# Mutating a nanobody against a bacterial tetraphosphatase

The target was bis(5'-nucleosyl)-tetraphosphatase (symmetrical) from unclassified Bacillota.

Target sequence: MDPAGLAAEVRRRVSPGRFAHVEGVVQAAAELARRWGVAEDKAVLAAWLHDVAKELPQDTLLKLAERFGIIFDDEMAHMPHLWHAPVGAELARREFGVGDPDVLAAVRHHPTGRAGMSPLERIVFLADLIEPGRSFPGVDELRRLSTEDLDAALLAAYDGLIRYVLDKGGLLHSDTVAARNEILLRRS

Starting nanobody, numbered sequentially along the chain: QVQLVESGGGSVQAGGSLRLSCAASGNISSIYTMGWFRQAPGKEREGVAALGTGVDFTYYADSVKGRFTVSLDNAKNTVYLQMNSLKPEDTALYYCAASTAPYPDDYDSVEEYDYWGQGTQVTVSA

Structure prediction before any mutation:
């Protein structure tokens, strides 16, 4: 599917506000890919598709997960705001013809990260958090770090997320913890 | 699961004030953002205001800045919308909404919110 056809299909599947967010992530991912020597075309593709399932109702996401053979463990079963990521990766594969496992992994893991993230996965994770429309506390520091030291930016992002989850007393996805620890282990 | 119950709606004259309440119950620790939306007859549901439940963050639509204030009582798990200087164009069904994402992509998009109340009617007479 050509770039204009991809954008048009995504526009059909999401609201205008979601589309504006996706366009922002595409812009941020392209910039980070150029900065860090990651394939720009793959970063753009993953960014376009990362939220393709975001606006599907929870019942629809559950039906698709069953059809696709996606198993939600106890953590995922209690975090429905994350379900769009693995379902979206399968939609990208089945309906958008994405065959590149790195692009699919970037979509699948974009909300939590994971241990063993590829450079593409790191770029897409960060782009989702720093796109121009974001305004949460600390986002400007993440934007600055993302151009200076990718691992420092990732660590700051995980620290912020983990602190926020702990302050709320909420569930913390184990992949986010593993992703953070991997960064620290690499630096030791 | 999270349940949201709005109250405080009613009829007022232009220039008047109302205070809406939204009580949250259930798995409260999973809620990171609470927001207010409204839907006038024949129009799309639109974002009005939002706040972070664990960080000092607020959002207001341009049409309500300076007139509306969102606040949170953590002890009661209740978010409020204080609406001052009301105008006829503020007439709408007002909904409380809650997001389970720690960093929602857009605070005024209906798709960012996982739980919704039933709505409370606000009517502002000229």
């Amino acid at each position: 599917m050509d770039p204009a056809g991809l954008a048009a299909e995504v526009r059909r599947r999401v609201s205008p506000g979601r589309f504006a967010h996706v366009e922002g992530v595409v812009q941020a991912a392209a910039e980070l890919a150029r900065r860090w020597g990651v394939a720009e075309d793959k970063a753009v593709l993953a960014a376009w598709l990362h939220d393709v399932a975001k606006e599907l109702p929870q019942d629809t996401l559950l039906k698709l997960a069953e059809r696709f053979g996606i198993i939600f463990d106890d953590e995922m079963a209690h975090m429905p705001h994350l379900w769009h990521a693995p379902v979206g990766a399968e939609l990208a594969r089945r309906e958008f013809g994405v065959g590149d496992p790195d692009v699919l992994a970037a979509v699948r893991h974009h909300p939590t990260g994971r241990a063993g993230m590829s450079p593409l996965e790191r770029i897409v994770f960060l782009a989702d958090l720093i796109e121009p429309g974001r305004s949460f506390p600390g986002v400007d520091e993440l934007r600055r770090l993302s151009t200076e030291d990718l691992d420092a930016a990732l660590l700051a992002a995980y620290d912020g997320l983990i602190r926020y989850v702990l302050d709320k007393g909420g569930l913390l996805h184990s992949d986010t913890v593993a992703a953070r620890n991997e960064i620290l282990l690499r630096r030791s | 699961q999270v349940q949201l119950v709005e109250s405080g709606g009613g009829s007022v004259q232009a220039g008047g004030s109302l205070r809406l309440s939204c009580a949250a119950s259930g798995n409260i620790s999973s809620i990171y953002t609470m927001g207010w939306f409204r839907q006038a007859p024949g129009k799309e549901r639109e974002g009005v205001a939002a706040l972070g439940t664990g960080v000092d963050f607020t959002y207001y639509a341009d049409s309500v800045k300076g007139r509306f204030t969102v606040s949170l009582d953590n002890a009661k798990n209740t978010v409020y919308l204080q609406m001052n200087s009301l105008k006829p164009e503020d007439t709408a069904l007002y909904y409380c909404a809650a997001s389970t994402a720690p960093y929602p992509d857009d605070y005024d998009s209906v798709e960012e919110y996982d739980y919704w109340g039933q709505g409370t009617q606000v009517t502002v007479s000229a």

All structures and binding changes were computational predictions, not laboratory measurements.

## Trial 1

The nanobody mutations p.Ser29Arg in CDR1 and p.Gly54Asn in CDR2 weakened predicted binding, so the starting design remained the reference. Ser29 had hydrogen-bonded to the backbone of target Gly169, while Gly54 grazed target Tyr164 and Lys168. The variant could not be placed reliably, perhaps because larger side chains crowded these spots.

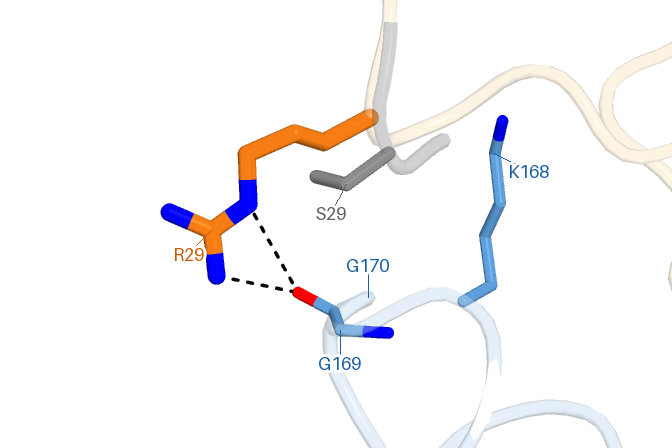
Close-up of p.Ser29Arg, with the old side chain gray, the new one orange, and target Lys168, Gly169 and Gly170 blue. Dashes in these pictures mark polar contacts in a single prediction; the text goes by what most predictions agree on, which may be fewer bonds.

## Trial 2

With p.Tyr107Ala in CDR3, predicted affinity fell sharply. Tyr107 had made no consistent target contact and the variant's placement was uncertain, so contacts did not explain the loss. The ring may have supported the loop's shape.

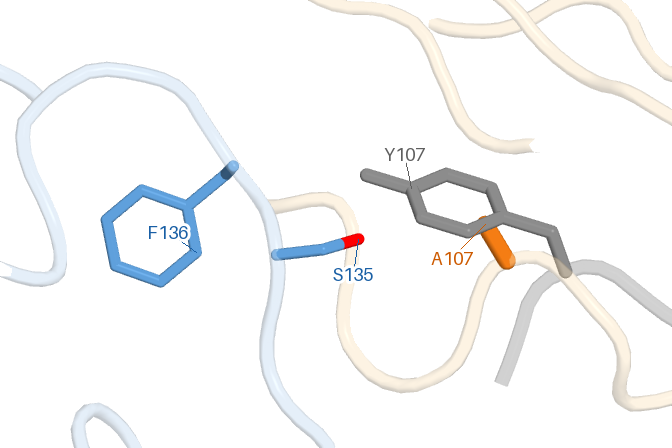
The p.Tyr107Ala site with target Ser135 and Phe136.

## Trial 3

The CDR3 pair p.Glu111Tyr and p.Glu112Ile scored far below the reference. Glu111 had lain against the like-charged target Glu55, while Glu112 formed a salt bridge with target Arg18. No dependable binding mode emerged; losing the bridge may have outweighed any relief from repulsion.

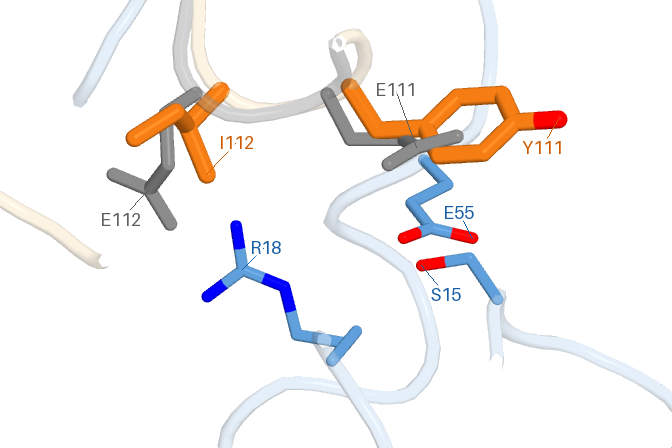
Mutations p.Glu111Tyr and p.Glu112Ile, overlaid on the reference pose, with target Ser15, Arg18 and Glu55.

## Trial 4

Combining p.Pro102Leu and p.Asp105Ser in CDR3 made a much poorer predicted binder. Pro102 had nestled against target His81, Leu161 and Tyr164, and Asp105 had formed salt bridges with target Arg18 and Arg134. The new complex was uncertain, and losing either proline's rigidity or aspartate's charge could have been responsible.

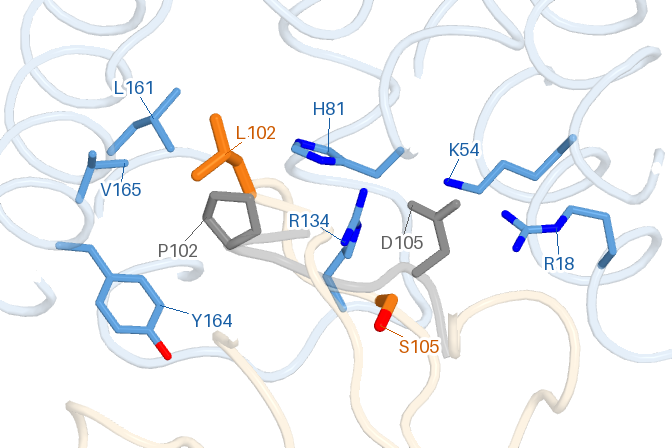
Mutations p.Pro102Leu and p.Asp105Ser on the reference pose, with target Arg18, His81, Arg134 and Tyr164.

## Trial 5

Together, p.Ile31Met in CDR1, p.Val55Met in CDR2 and p.Thr100Ile in CDR3 strengthened predicted binding, giving a new reference. Position 31 kept its backbone hydrogen bond to target Lys168. The longer Met55 retained contact with target Tyr164 and also reached Pro137. Ile100 traded threonine's hydrogen bonds to target His81 for packing against Pro80 and His81. Elsewhere, binder Asp106 gained contact with target Gly17. Broader nonpolar packing plausibly helped, though no single mutation could be credited.

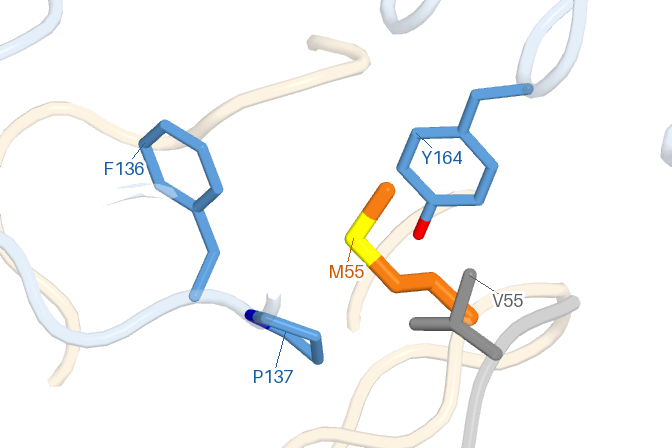
The p.Val55Met site with target Phe136, Pro137 and Tyr164.

## Trial 6

The CDR2 mutation p.Asp56Thr scored far below the new reference. Asp56 had only brushed target Pro137, and the variant had no trustworthy placement, leaving the cost of this neutral, branched side chain unexplained.

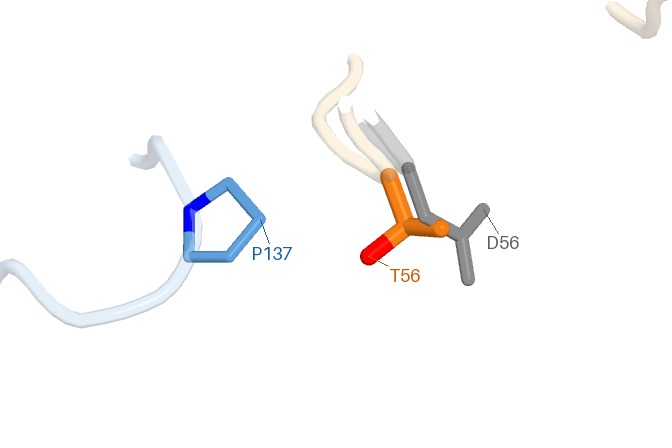
The p.Asp56Thr site with target Pro137.

## Trial 7

After p.Ile100Val and p.Ala101Asn in CDR3, predicted affinity fell steeply. Both original residues had rested on target His81, with Ile100 also reaching target Pro80. Shortening one side chain or making the other larger and polar may have spoiled that fit, although the new geometry was uncertain.

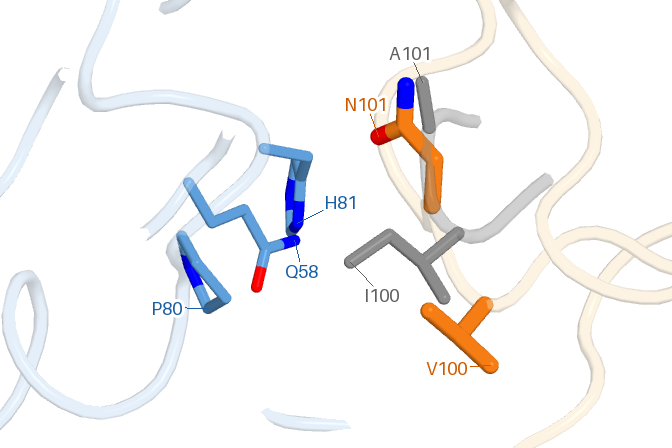
Mutations p.Ile100Val and p.Ala101Asn with target Gln58, Pro80 and His81.

## Trial 8

On its own, p.Ala101Leu was expected to hurt binding greatly. Alanine's methyl group had sat against target His81. The variant could not be positioned with confidence, but leucine may have been too long for that space.

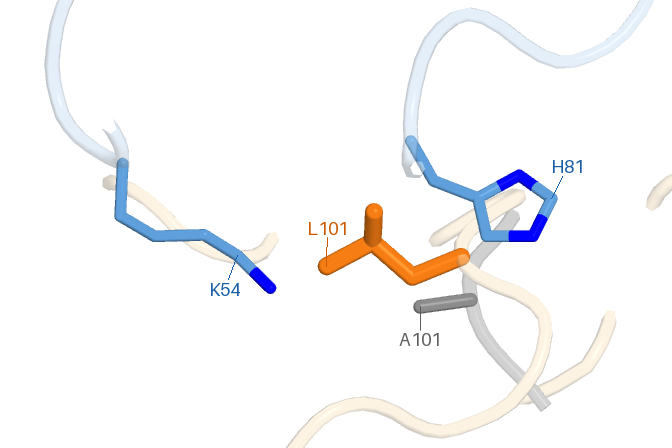
Mutation p.Ala101Leu on the reference pose, with target Lys54 and His81.

## Trial 9

With p.Ala101Val and p.Asp105Phe in CDR3, predicted affinity rose, and both were carried forward. Asp105 had formed salt bridges with target Arg18, Lys54 and Arg134, but also lay near the target's acidic Asp51 and Asp128. Phe105 merely grazed target Phe136, as Val101 did target His81.

The nanobody shifted. Its Met55 exchanged target Pro137 for Asp167, its Tyr103 exchanged target Leu129 for Ala157 and Gly160, and its Tyr32 lost a backbone hydrogen bond to target Tyr164. The gain may have come from this repositioning or from withdrawing a carboxylate from acidic neighbors, since the new ring touched little.

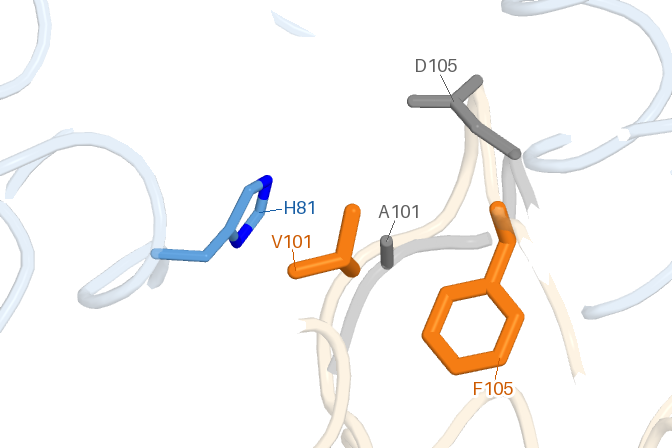
Mutations p.Ala101Val and p.Asp105Phe with target His81, the old binder overlaid on the new pose.

## Trial 10

The reversion p.Phe105Asp made predicted binding much weaker. Asp105 regained its salt bridges, along with its proximity to target Asp51 and Asp128. The nanobody moved again, and its Pro102 lost contact with target His81 and Val165. Because Val101 stayed, this trial isolated a preference for phenylalanine in that background. Salt bridges apparently did not repay the cost of placing a charge near like charges.

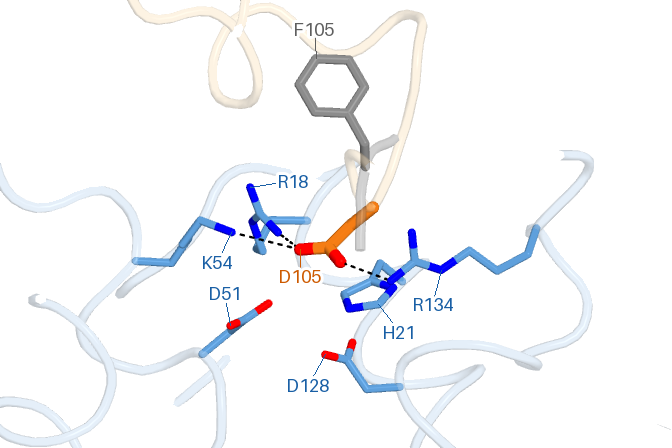
Mutation p.Phe105Asp with target Arg18, Asp51, Lys54, Asp128 and Arg134, the old binder overlaid on the new pose.

## Trial 11

A variant carrying p.Ser29Asp and p.Tyr32Met in CDR1 and p.Thr53Leu in CDR2 scored far below the reference. All three sites had met target Lys168: Ser29 lightly, Tyr32 by packing and Thr53 through a hydrogen bond. Losing the aromatic ring or threonine's hydroxyl may have loosened this grip, but no reliable complex showed it.

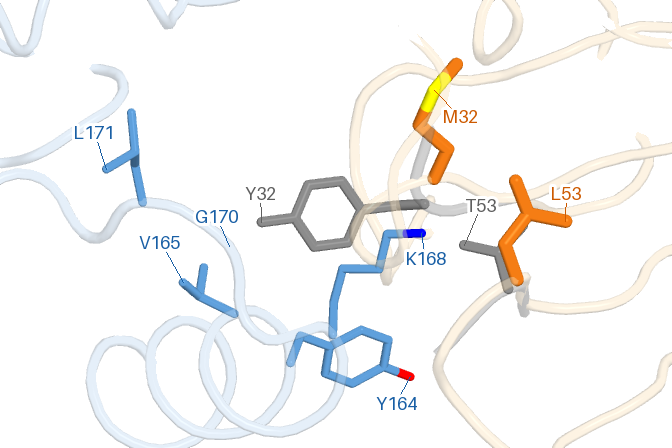
Mutations p.Tyr32Met and p.Thr53Leu on the reference pose, with target Tyr164, Val165 and Lys168.

## Trial 12

Introducing p.Ser29Tyr, p.Met55Tyr and p.Tyr107Val, one in each CDR, produced a far poorer predicted binder. Met55 had lain against target Tyr164 and Asp167. By this stage, Tyr107 touched target Pro137 and hydrogen-bonded to target Tyr164, a bond valine's side chain cannot make. The variant's orientation was uncertain, and the individual effects were inseparable.

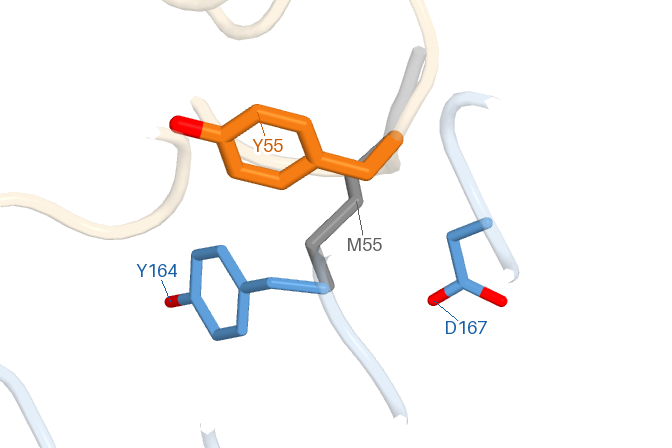
Mutation p.Met55Tyr on the reference pose, with target Tyr164 and Asp167.

## Trial 13

Predicted binding was much weaker with p.Ser29Leu and p.Tyr107Asn. Ser29 had made only glancing contact, whereas Tyr107 had spanned target Pro137 and Tyr164. No convincing complex emerged. Asparagine can form hydrogen bonds but probably lacked tyrosine's reach, although Leu29 may also have contributed.

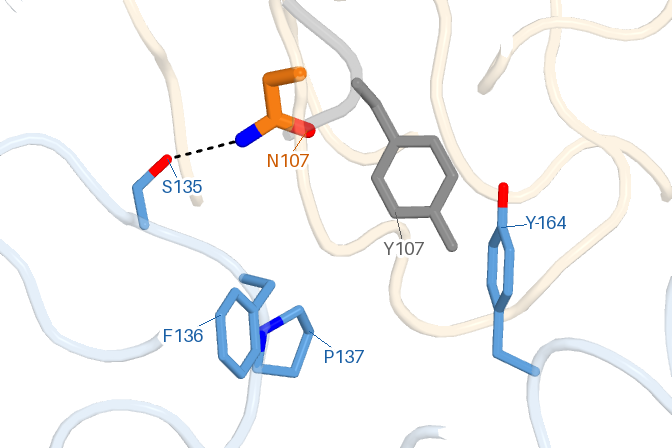
The p.Tyr107Asn site with target Ser135, Phe136, Pro137 and Tyr164.

## Trial 14

The combination of p.Ser29Thr, p.Pro102Asp and p.Tyr103Phe was expected to hurt binding severely. Pro102 and Tyr103 had covered a largely nonpolar target patch including Phe136, Leu161, Tyr164 and Val165. Replacing rigid, nonpolar proline with a charged residue was a plausible cause, but the unreliable structure left the other mutations' roles open.

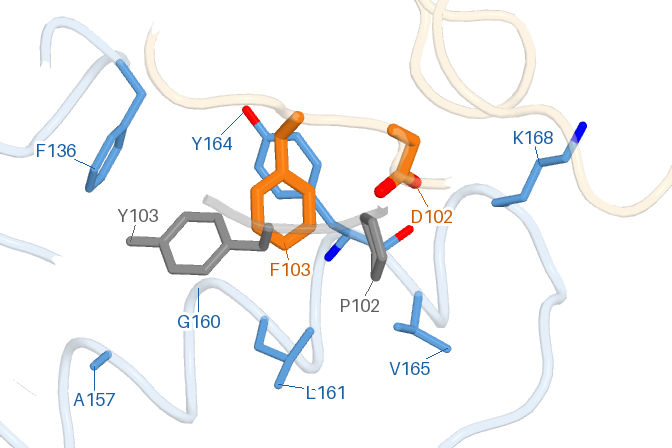
Mutations p.Pro102Asp and p.Tyr103Phe on the reference pose, with target Phe136, Leu161, Tyr164 and Val165.

## Trial 15

With p.Tyr32Lys, p.Tyr103Ile and p.Glu111Gln, predicted affinity fell far below the reference's. Tyr32 had leaned on target Val165 and Lys168, Tyr103 had covered the nonpolar patch, and Glu111 had made a backbone hydrogen bond to target Arg18. The new arrangement was uncertain; lost aromatic packing or repulsion from target Lys168 could have mattered.

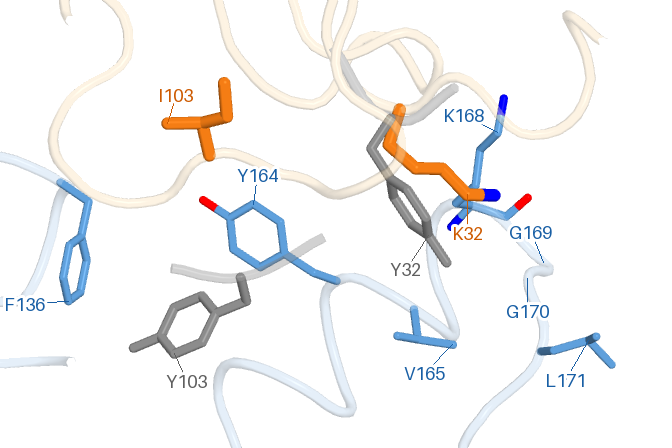
Mutations p.Tyr32Lys and p.Tyr103Ile on the reference pose, with target Phe136, Tyr164, Val165 and Lys168.

## Trial 16

The CDR2 mutation p.Phe57Tyr gave a better predicted binder and was kept. Phe57 had lacked a lasting target contact, whereas Tyr57 rested against target Pro137. Binder Pro104 gained packing with target Arg134, while binder Tyr103 lost target Ala157. The added hydroxyl showed no hydrogen bond to the target, so the benefit may have come from aromatic packing against proline.

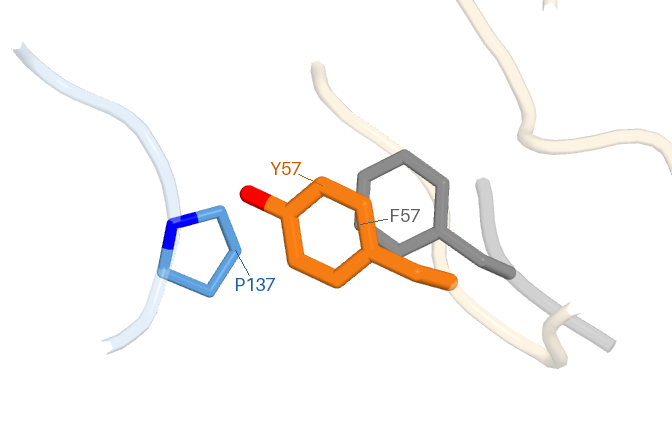
The p.Phe57Tyr site with target Pro137.

## What the predictions favored

The best design came from trial 16 and scored far above the start, with a moderately confident predicted interface. It carried p.Ile31Met, p.Val55Met, p.Phe57Tyr, p.Thr100Ile, p.Ala101Val and p.Asp105Phe.

Final sequence: QVQLVESGGGSVQAGGSLRLSCAASGNISSMYTMGWFRQAPGKEREGVAALGTGMDYTYYADSVKGRFTVSLDNAKNTVYLQMNSLKPEDTALYYCAASIVPYPFDYDSVEEYDYWGQGTQVTVSA

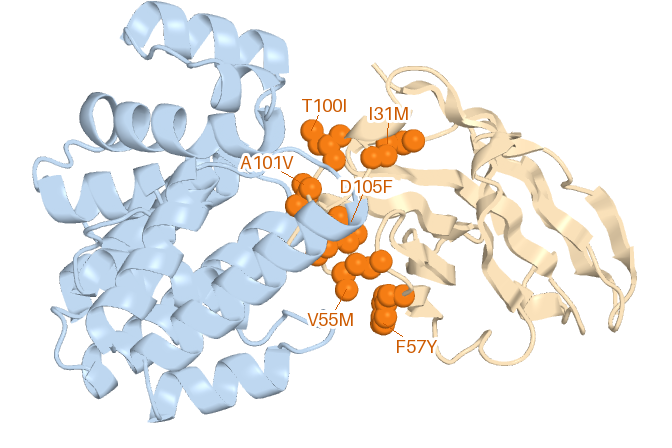
The final complex, with the target pale blue, the binder pale orange and side chains that differ from the start as orange spheres.

The predictions favored a core of proline and aromatic rings, with binder Pro102, Tyr103 and Pro104 covering the target surface around Phe136, Leu161 and Tyr164. Nonpolar or aromatic side chains flanked it: Ile100 on target His81, Met55 on target Tyr164 and Tyr57 on target Pro137. Binder Tyr32, Thr53 and the backbone at position 31 held target Lys168, while Tyr107 hydrogen-bonded to target Tyr164. The binder's acidic Asp106 and Glu112 paired with target Arg134.

The clearest things to avoid in the binder, each tested alone, were threonine at 56, leucine at 101, alanine at 107, and aspartate instead of phenylalanine at 105, where the charge approached target Asp51 and Asp128. Replacing binder Ser29, Tyr32, Pro102, Tyr103 or Glu111 always accompanied weaker predicted binding, though these were only tested alongside other mutations.